Side-chain swaps in a minibinder against a GDSL-like lipase

The target is a GDSL-like lipase/acylhydrolase family protein from Microbacteriaceae, or possibly one domain of it.

Target sequence: MPDRNPLQLRRLLTHPWRYTRLIEFFFRRKDTAGDIYPNDDSTGAVPGPDPDRVVFLGEPGELTLGVRTHDLSLPAFYARKHSQRTGRGTIWSIAPIRTALLRDASKTIGGNQSFIDRADIVVLLAGITDTLTVTTAATWDKHLRATLDALTKKTPPDVRILVGEIPPLDNAGTLSKPARMAAGLHGKTLNSRTRTVVAEYPHVNVVTFPPELTHSVWRPESEERRYTNTYKIWGKHLAENTSIHG

Starting binder sequence: SGGDDDEKAKYFNEMLSLFQDLIRDLKEILEEMGPYMSPEEVQRLEDLIEDVEAAMGEFIHAMLYGPL

Predicted starting complex, target first:
């Protein structure tokens, strides 16, 4: 066997106590997944004529975390508001990016072809994980272009694509003050790069993060309501920013 | 307040660093040893890397939104 890197193996093997926290997280993940994400069907419909098909492509935590059923999730509130505005039905589905990183959106698109092939609207919500893992603006730009190119190739020609802004991380209470200031600034940098990229795609629009949620997006409203009202406001905002008239 | 918030931020930073270190090390092993591994072994390592990345994303979101 030619070149092995024994330093890499030594690092893994000589500091195993460092990984006890990761091991604990993996075990807790199995025990708690049903407590913070809904377990029911991740597709749904608002009844009505001539329905629009909407695919939510994005970070699982951004779409469904903190509600008990998918009827209380972001896609469901979007669909109800969209139907209210159009007078038509809305069928919604979720294409979750398993790693929550934008670089894996193209793989997710390929794995969800049956939803993507027929989409009238795609809503892309990503960038929280990229921001906190400090994905550079150049790397984000590359991955966003790859994602939009894949969507353009795999969706119908009349598709409308919405790219939601990364929420303001400068209000995330879990982060230290320096960290949330840095994350907030980096999120804004990635949002600015998103606008530059999207300007090259006439069927793609950027949707701002709802100003009403700036200080509340990282906190449940109460133990009983959790994130239901957050998703109601966010879904309404996304729907109101979807073109419904040719 | 300050002490408890500092402990949460320290925990978050330590866990994120551990995830990123592990992911980096596994990717380096795949790059260096991959040509000497069977396709099945390569696939298992790629699956492991993806599993760790998915767990990192779940951790980030769970910490960011807080417990419910």
């Amino acid at each position: 066997m030619p070149d092995r890197n024994p330093l890499q193996l030594r690092r893994l093997l000589t500091h195993p106590w460092r990984y006890t926290r990761l091991i604990e997280f993996f075990f807790r993940r199995k025990d708690t997944a049903g407590d913070i994400y809904p377990n029911d069907d991740s597709t749904g419909a608002v009844p009505g004529p001539d329905p629009d098909r909407v695919v939510f492509l994005g970070e699982p935590g951004e779409l469904t975390l903190g509600v008990r059923t998918h009827d209380l999730s972001l896609p469901a509130f979007y669909a109800r508001k969209h139907s209210q505005r159009t007078g038509r039905g809305t069928i919604w589905s979720i294409a979750p990016i398993r790693t929550a990183l934008l670089r894996d959106a193209s793989k997710t698109i390929g794995g969800n072809q049956s939803f993507i092939d027929r989409a009238d609207i795609v809503v892309l919500l990503a960038g929280i994980t990229d921001t906190l893992t400090v994905t550079t603006a150049a790397t984000w730009d590359k991955h966003l272009r790859a994602t939009l190119d894949a969507l353009t190739k795999k969706t119908p020609p009349d598709v409308r694509i919405l790219v939601g802004e990364i929420p303001p991380l400068d209000n995330a209470g879990t982060l230290s003050k320096p960290a949330r200031m840095a994350a907030g600034l980096h999120g804004k940098t990635l949002n600015s790069r998103t606008r530059t990229v999207v300007a090259e795609y006439p069927h793609v629009n950027v949707v701002t993060f709802p100003p009403e949620l700036t200080h509340s997006v990282w906190r449940p409203e109460s133990e009983e309501r959790r994130y239901t009202n957050t998703y109601k406001i966010w879904g309404k905002h996304l729907a109101e920013n979807t073109s419904i008239h040719g | 307040s300050g002490g408890d918030d500092d402990e949460k931020a320290k925990y978050f930073n330590e866990m994120l660093s551990l995830f990123q270190d592990l992911i980096r090390d596994l990717k380096e092993i795949l790059e260096e040893m991959g040509p000497y591994m069977s396709p099945e072994e390569v696939q298992r390592l790629e699956d492991l890397i993806e599993d760790v990345e998915a767990a990192m994303g779940e951790f980030i979101h769970a910490m960011l939104y807080g417990p419910l």

All structures and binding outcomes here are computational predictions, and none comes from an experiment.

1. Glu32Thr left predicted binding unchanged from the starting design, which remained the baseline. Glu32, on the binder's first helix, had only grazed target Asn5, and threonine grazed target Pro2 instead. With so little contact either way, the charge was probably contributing little.

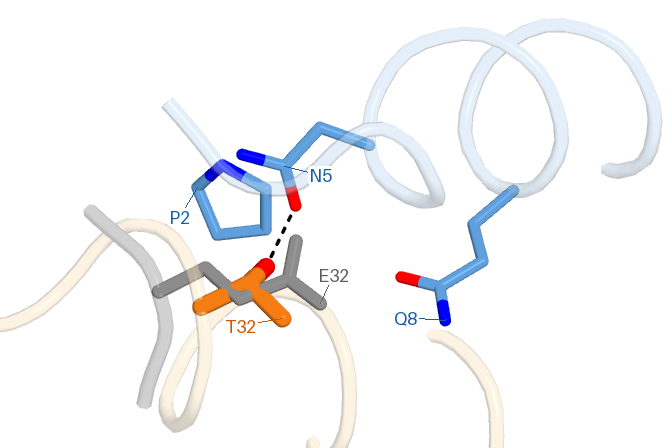
Glu32Thr beside target Pro2, Asn5 and Gln8, with the old side chain in gray, the new one in orange and target residues in blue. The close-ups each come from a single predicted structure, whose polar contacts are dashed; the description keeps to bonds found in a majority of the models.

2. Leu18Ala performed about as well as the baseline in silico and was not kept. On the first helix, leucine had rested against target Arg18 and Leu22, whereas alanine reached only the latter. The binder's own Leu22 newly met target Leu22, which may have compensated for the smaller side chain.

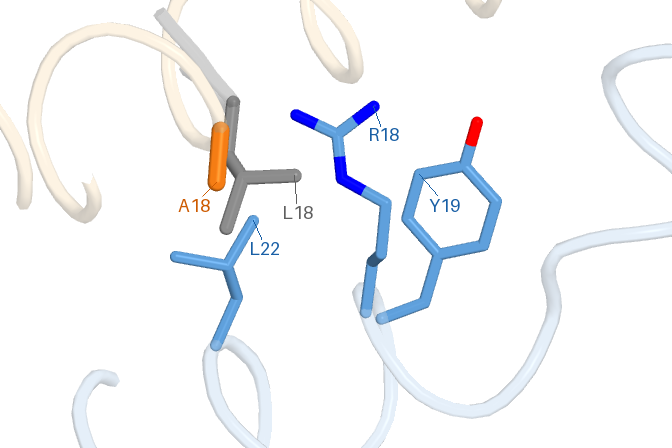
Leu18Ala with target Arg18, Tyr19 and Leu22.

3. Asp51Lys was computed to be unfavorable and was discarded. The aspartate, on the second helix, had formed a salt bridge with target Arg98, while lysine found no stable partner. The likely cost was replacing a group that could pair with the arginine by one that would repel it.

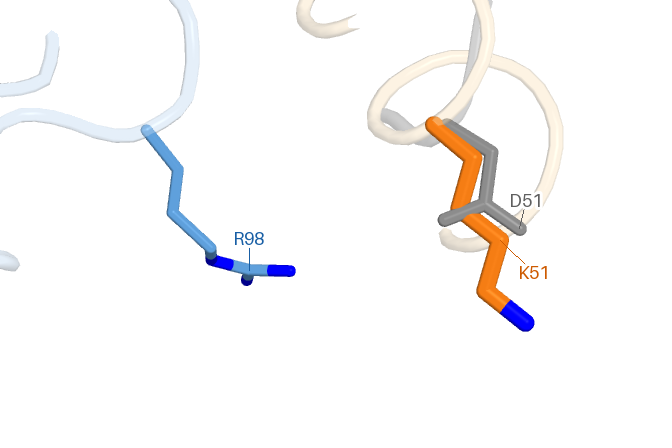
Asp51Lys with target Arg98.

4. Val52Ile made no appreciable difference to predicted affinity, so the baseline stood. Valine had no consistent target contact from its place on the second helix. Isoleucine just reached target Phe26, and binder Phe19 also settled against that ring, but the added hydrophobic contact was apparently too marginal to matter.

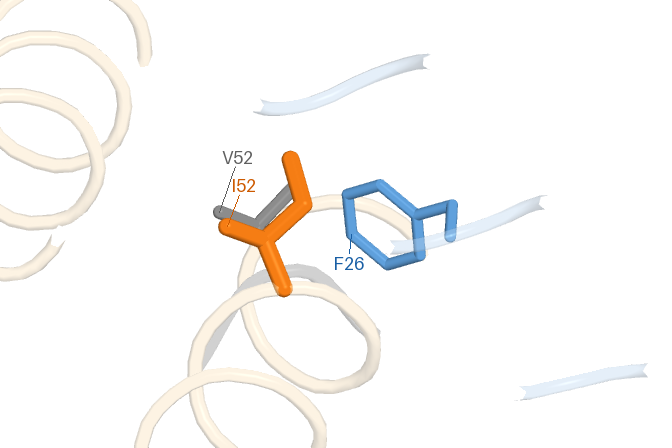
Val52Ile with target Phe26.

5. With Tyr36Phe, predicted binding was essentially unchanged, and tyrosine stayed. At the end of the first helix it had leaned on target Met1, a contact phenylalanine did not maintain. Chain termini are often mobile, which could explain why that contact was dispensable.

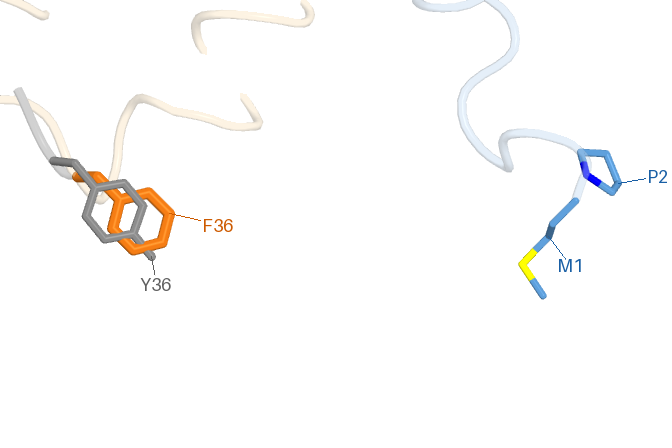
Tyr36Phe with target Met1 and Pro2.

6. Glu28Ser/Glu50Asp/Glu53Thr came out level with the baseline in silico and was not adopted. Ser28, on the first helix, gained a hydrogen bond to target Gln8. On the second helix, Asp50 kept the salt bridge to target Lys107 but lost the one to Arg98. Thr53 gave up a salt bridge with target Arg103, escaped the like charge of Asp104, and touched Leu101 as well as Thr99. Gains and losses may have canceled.

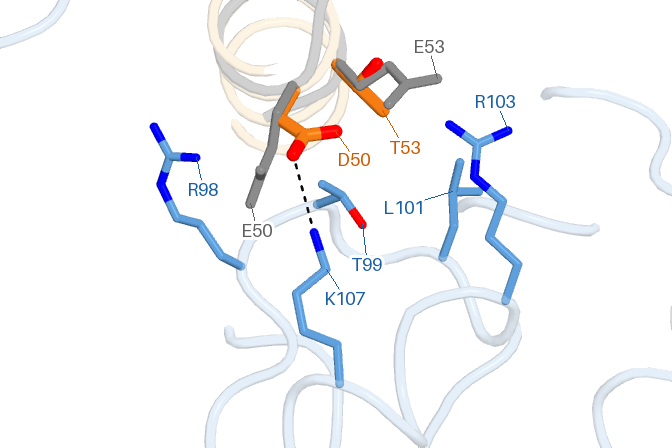
Glu53Thr and Glu50Asp with target Arg98, Thr99, Leu101, Arg103 and Lys107.

7. Phe19Leu/Phe59Gly/Leu64Tyr underperformed the baseline by a wide margin in silico and was rejected. The variant could not be placed reliably on the target, leaving only the old contacts to interpret. Both binder phenylalanines had pressed on target Phe25, with Phe19 also meeting target Leu22. Binder Leu64 had sat among target Leu132, Leu169 and Trp218. Stripping bulk from one hydrophobic patch while crowding another was a plausible cause, and glycine may have weakened the second helix, but no swap could be blamed individually.

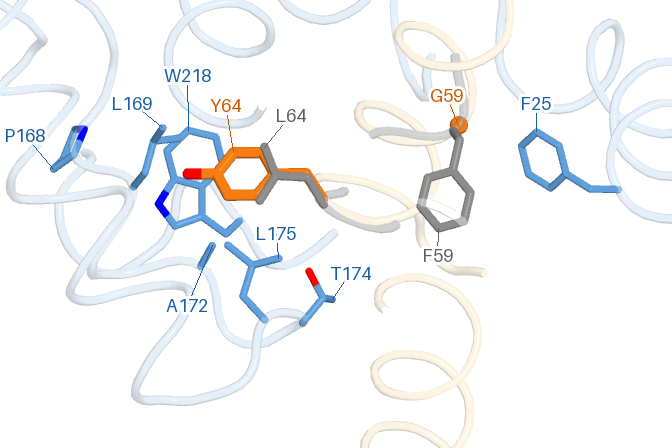
Leu64Tyr and Phe59Gly with target residues including Phe25, Leu169, Leu175 and Trp218.

8. Predicted affinity was lower for Gln20Asn, and glutamine was retained. From the first helix it had brushed target Thr133, which the shorter asparagine no longer did. Elsewhere, binder His61 lost its packing against target Ile128 and binder Met63 against target Thr174, although other contacts formed. The local change seemed too small to explain the result, and a shift in how the binder sat may have contributed.

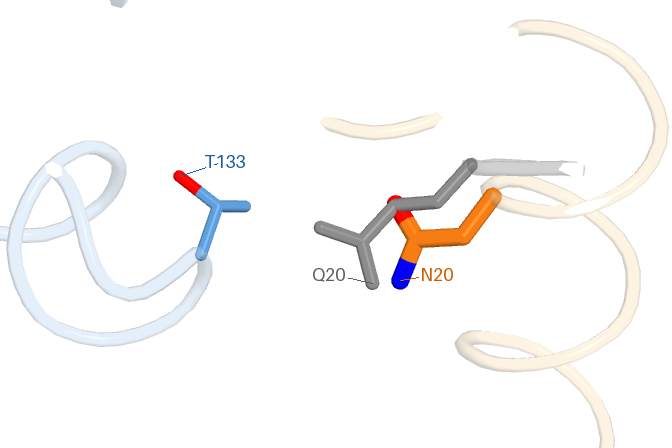
Gln20Asn with target Thr133.

9. Glu50Gln was computed to be neutral and was not carried forward. Salt bridges from the second helix to target Arg98 and Lys107 gave way to glancing contacts, while binder Glu32 picked up a salt bridge with target Arg4. Either that offset the loss or the original pairs were worth little, as is common for charges exposed to water.

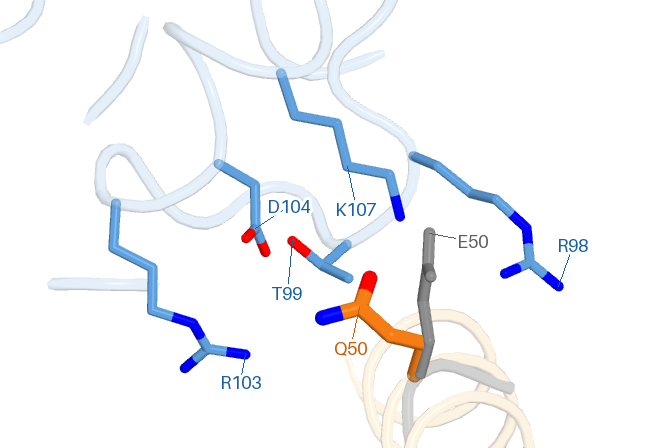
Glu50Gln with target Arg98, Thr99, Arg103, Asp104 and Lys107.

10. Pro67Leu was expected to enhance affinity and became the baseline. Proline, in the binder's C-terminal loop, had made no lasting contact, whereas leucine nestled against target Ile36 and Leu65. Covering this nonpolar surface was the likeliest source of the gain. Binder Tyr65 also formed a hydrogen bond to the backbone of target Gly61, but that bond had appeared in earlier variants without any predicted improvement.

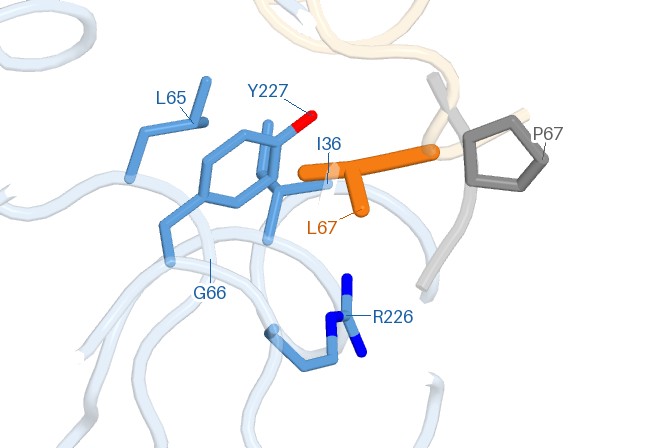
Pro67Leu with target Ile36, Leu65, Gly66, Arg226 and Tyr227.

11. Phe59Leu reduced predicted binding relative to the new baseline and was dropped. Both side chains reached from the second helix to target Phe25, so the contacts alone did not explain the difference. A broad aromatic ring may cover that phenylalanine better than a smaller, branched side chain can.

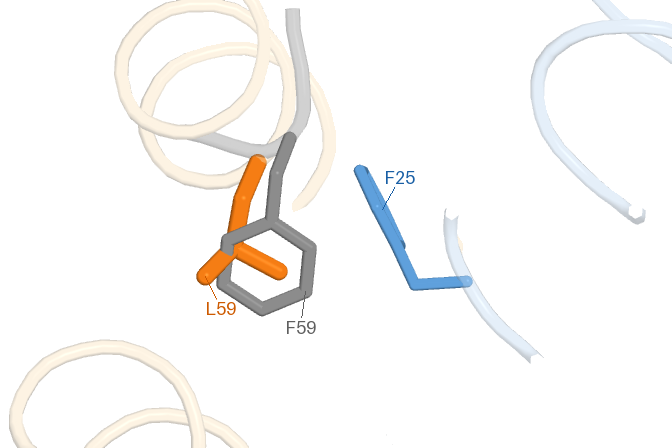
Phe59Leu with target Phe25.

12. Asp25Glu/Asp51Asn/Met56Arg outperformed the baseline in silico and replaced it, with Leu67 retained. On the first helix, Glu25 stayed against target Leu12 and exchanged a salt bridge to target Arg11 for a hydrogen bond to Tyr19. On the second, Asn51 held target Arg98 through a hydrogen bond, suggesting that a neutral acceptor could serve where lysine had not. Arg56 lay against target Thr133 as methionine had, and binder Val52 gained contact with target Phe26. The credit could not be divided among the swaps.

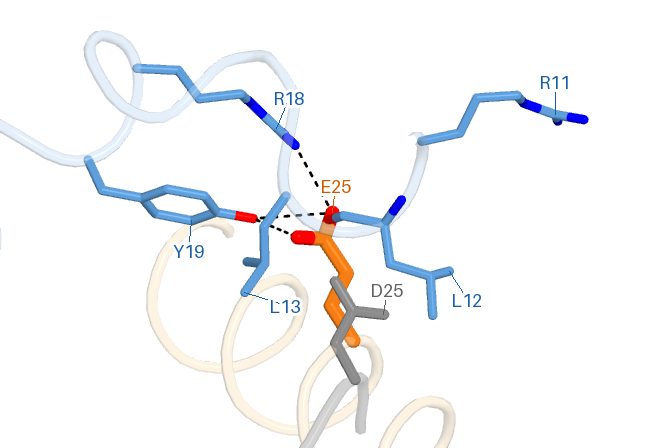
Asp25Glu with target Arg11, Leu12, Leu13, Arg18 and Tyr19.

13. For Leu16Asn/Ala62Val/Leu64Ser, predicted affinity was much lower, and the baseline held. Asn16, on the first helix, lost a faint contact with target Leu132. Val62, on the second, packed against target Ile36, which binder Leu67 ceased to do. Leu64 had filled a pocket of target Leu132, Leu169, Leu175 and Trp218, but serine only skimmed Thr174 and Trp218. Vacating this pocket was the most plausible cause, though the companion swaps could have contributed.

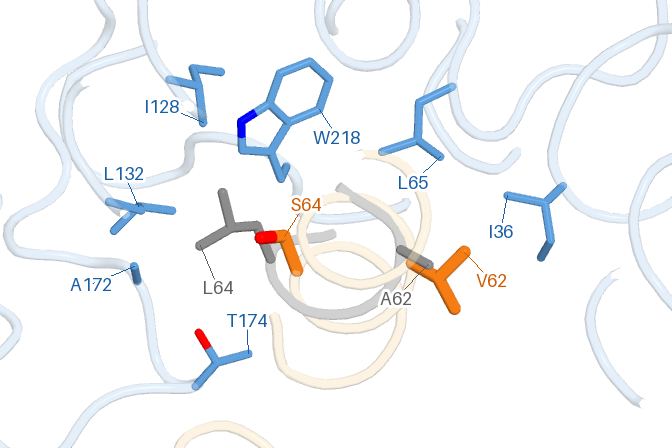
Leu64Ser and Ala62Val with target residues including Ile36, Leu132, Thr174 and Trp218.

14. Glu32Trp neither improved nor reduced predicted binding and was set aside. In the baseline, glutamate lay against target Arg4, and tryptophan kept that contact while adding target Leu9. Binder Leu22 meanwhile lost touch with target Tyr19. As with threonine, this edge of the interface seemed indifferent to the side chain offered.

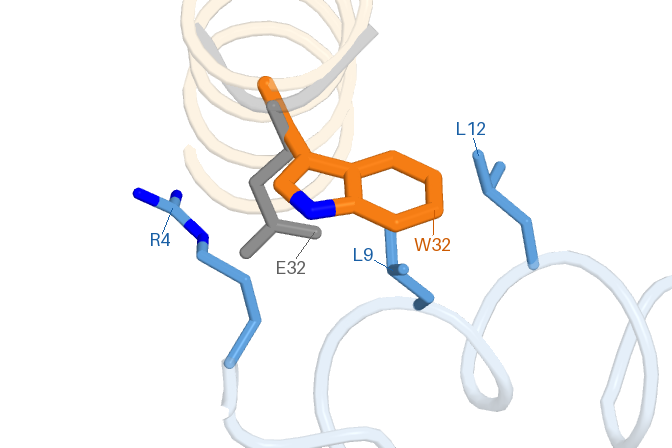
Glu32Trp with target Arg4, Leu9 and Leu12.

15. Glu25Arg/Gly57Ile/Tyr65His was computed to be strongly unfavorable and was not kept. No trustworthy bound arrangement emerged. In the baseline, binder Tyr65 had packed against target Leu65, Trp218 and Tyr227 and made hydrogen bonds to Gly61 and Tyr227, a role the smaller histidine might fill poorly. Arginine at binder position 25 would bring positive charge near target Arg11, and isoleucine might not fit where Gly57 had skirted target Ala100 and Thr129. Any of these could have been responsible.

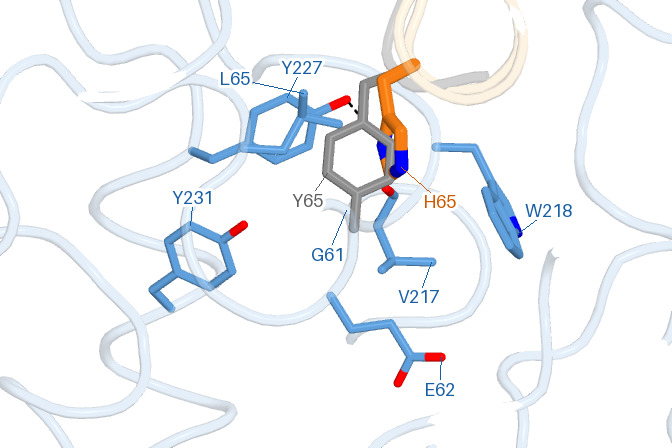
Tyr65His with target residues including Gly61, Leu65, Trp218 and Tyr227.

16. Ile29Val/Glu32Ser/Val52Asn roughly matched the baseline in silico and did not replace it. The shorter Val29 and Ser32 on the first helix let go of target Leu12 and Arg4, respectively, and Asn52 kept only a slight contact with target Phe26. Binder Phe19 moved onto Phe26, perhaps compensating. The lost contacts appeared to be peripheral.

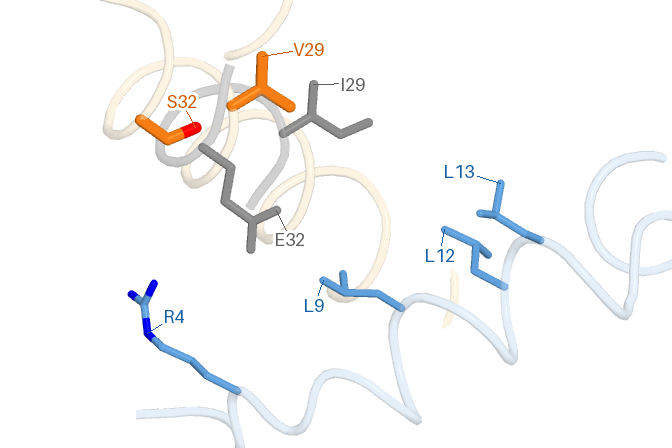
Glu32Ser and Ile29Val with target Arg4, Leu9, Leu12 and Leu13.

17. Glu32Arg/Glu53Asp/Leu64Ala was expected to reduce affinity sharply and was discarded. Arg32 touched target Arg4 and Leu9, much as tryptophan had, and Asp53 preserved the contact with target Thr99 and the salt bridge to Arg103. Ala64, however, retained only target Trp218 from the pocket that leucine had filled. That loss was the leading suspect, although it was not isolated, and binder Arg56 also came close to the like charge of target Arg103.

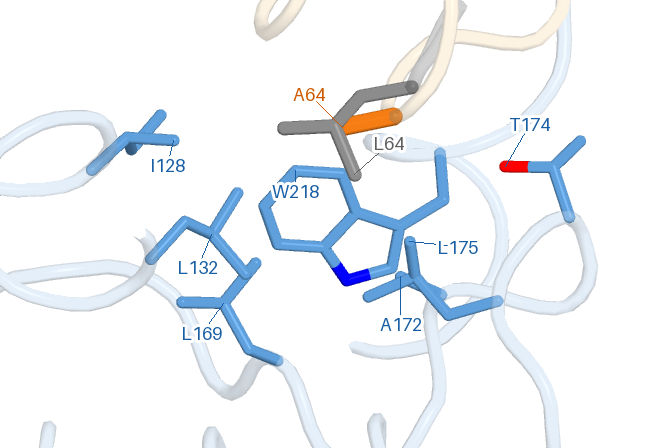
Leu64Ala with target residues including Leu132, Leu169, Leu175 and Trp218.

The best design was variant 12, which carried Asp25Glu/Asp51Asn/Met56Arg/Pro67Leu relative to the start. It far outperformed the starting design in silico, and its interface was modelled with confidence.

Final binder sequence: SGGDDDEKAKYFNEMLSLFQDLIRELKEILEEMGPYMSPEEVQRLEDLIENVEAARGEFIHAMLYGLL

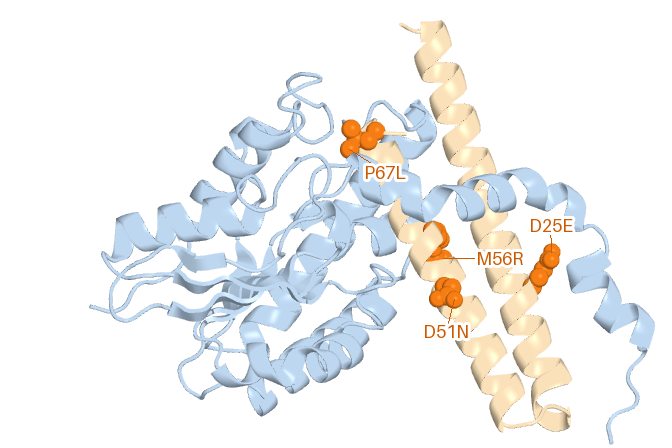
The final complex, with the target in pale blue, the binder in pale orange and side chains that differ from the start as orange spheres.

Against this target, the predictions favored well-filled hydrophobic sites. Binder position 64 appeared to need a side chain like leucine for the pocket of target Leu132, Leu169, Leu175 and Trp218. Every variant with tyrosine, serine or alanine there fared far worse in silico, though always alongside other swaps. Single swaps supported phenylalanine over leucine at binder position 59, facing target Phe25, and leucine over proline at 67, facing target Ile36 and Leu65. Binder Met15 and Phe19 covered target Leu22 and Phe25, and binder Tyr65 lay against target Trp218 and Tyr227. These looked worth preserving, although none was tested alone.

Among polar positions, the predictions favored glutamine over asparagine at binder position 20, and a hydrogen-bond acceptor such as aspartate or asparagine at 51, facing target Arg98. Glu25, Asn51 and Arg56 were favored as a set. Binder positions 18, 28, 29, 32, 36, 50, 52 and 53 tolerated at least some change without predicted gain. The changes the predictions argued against were placing lysine opposite target Arg98, shrinking the side chain over target Phe25 and, less directly, altering the fit in the pocket beside target Trp218.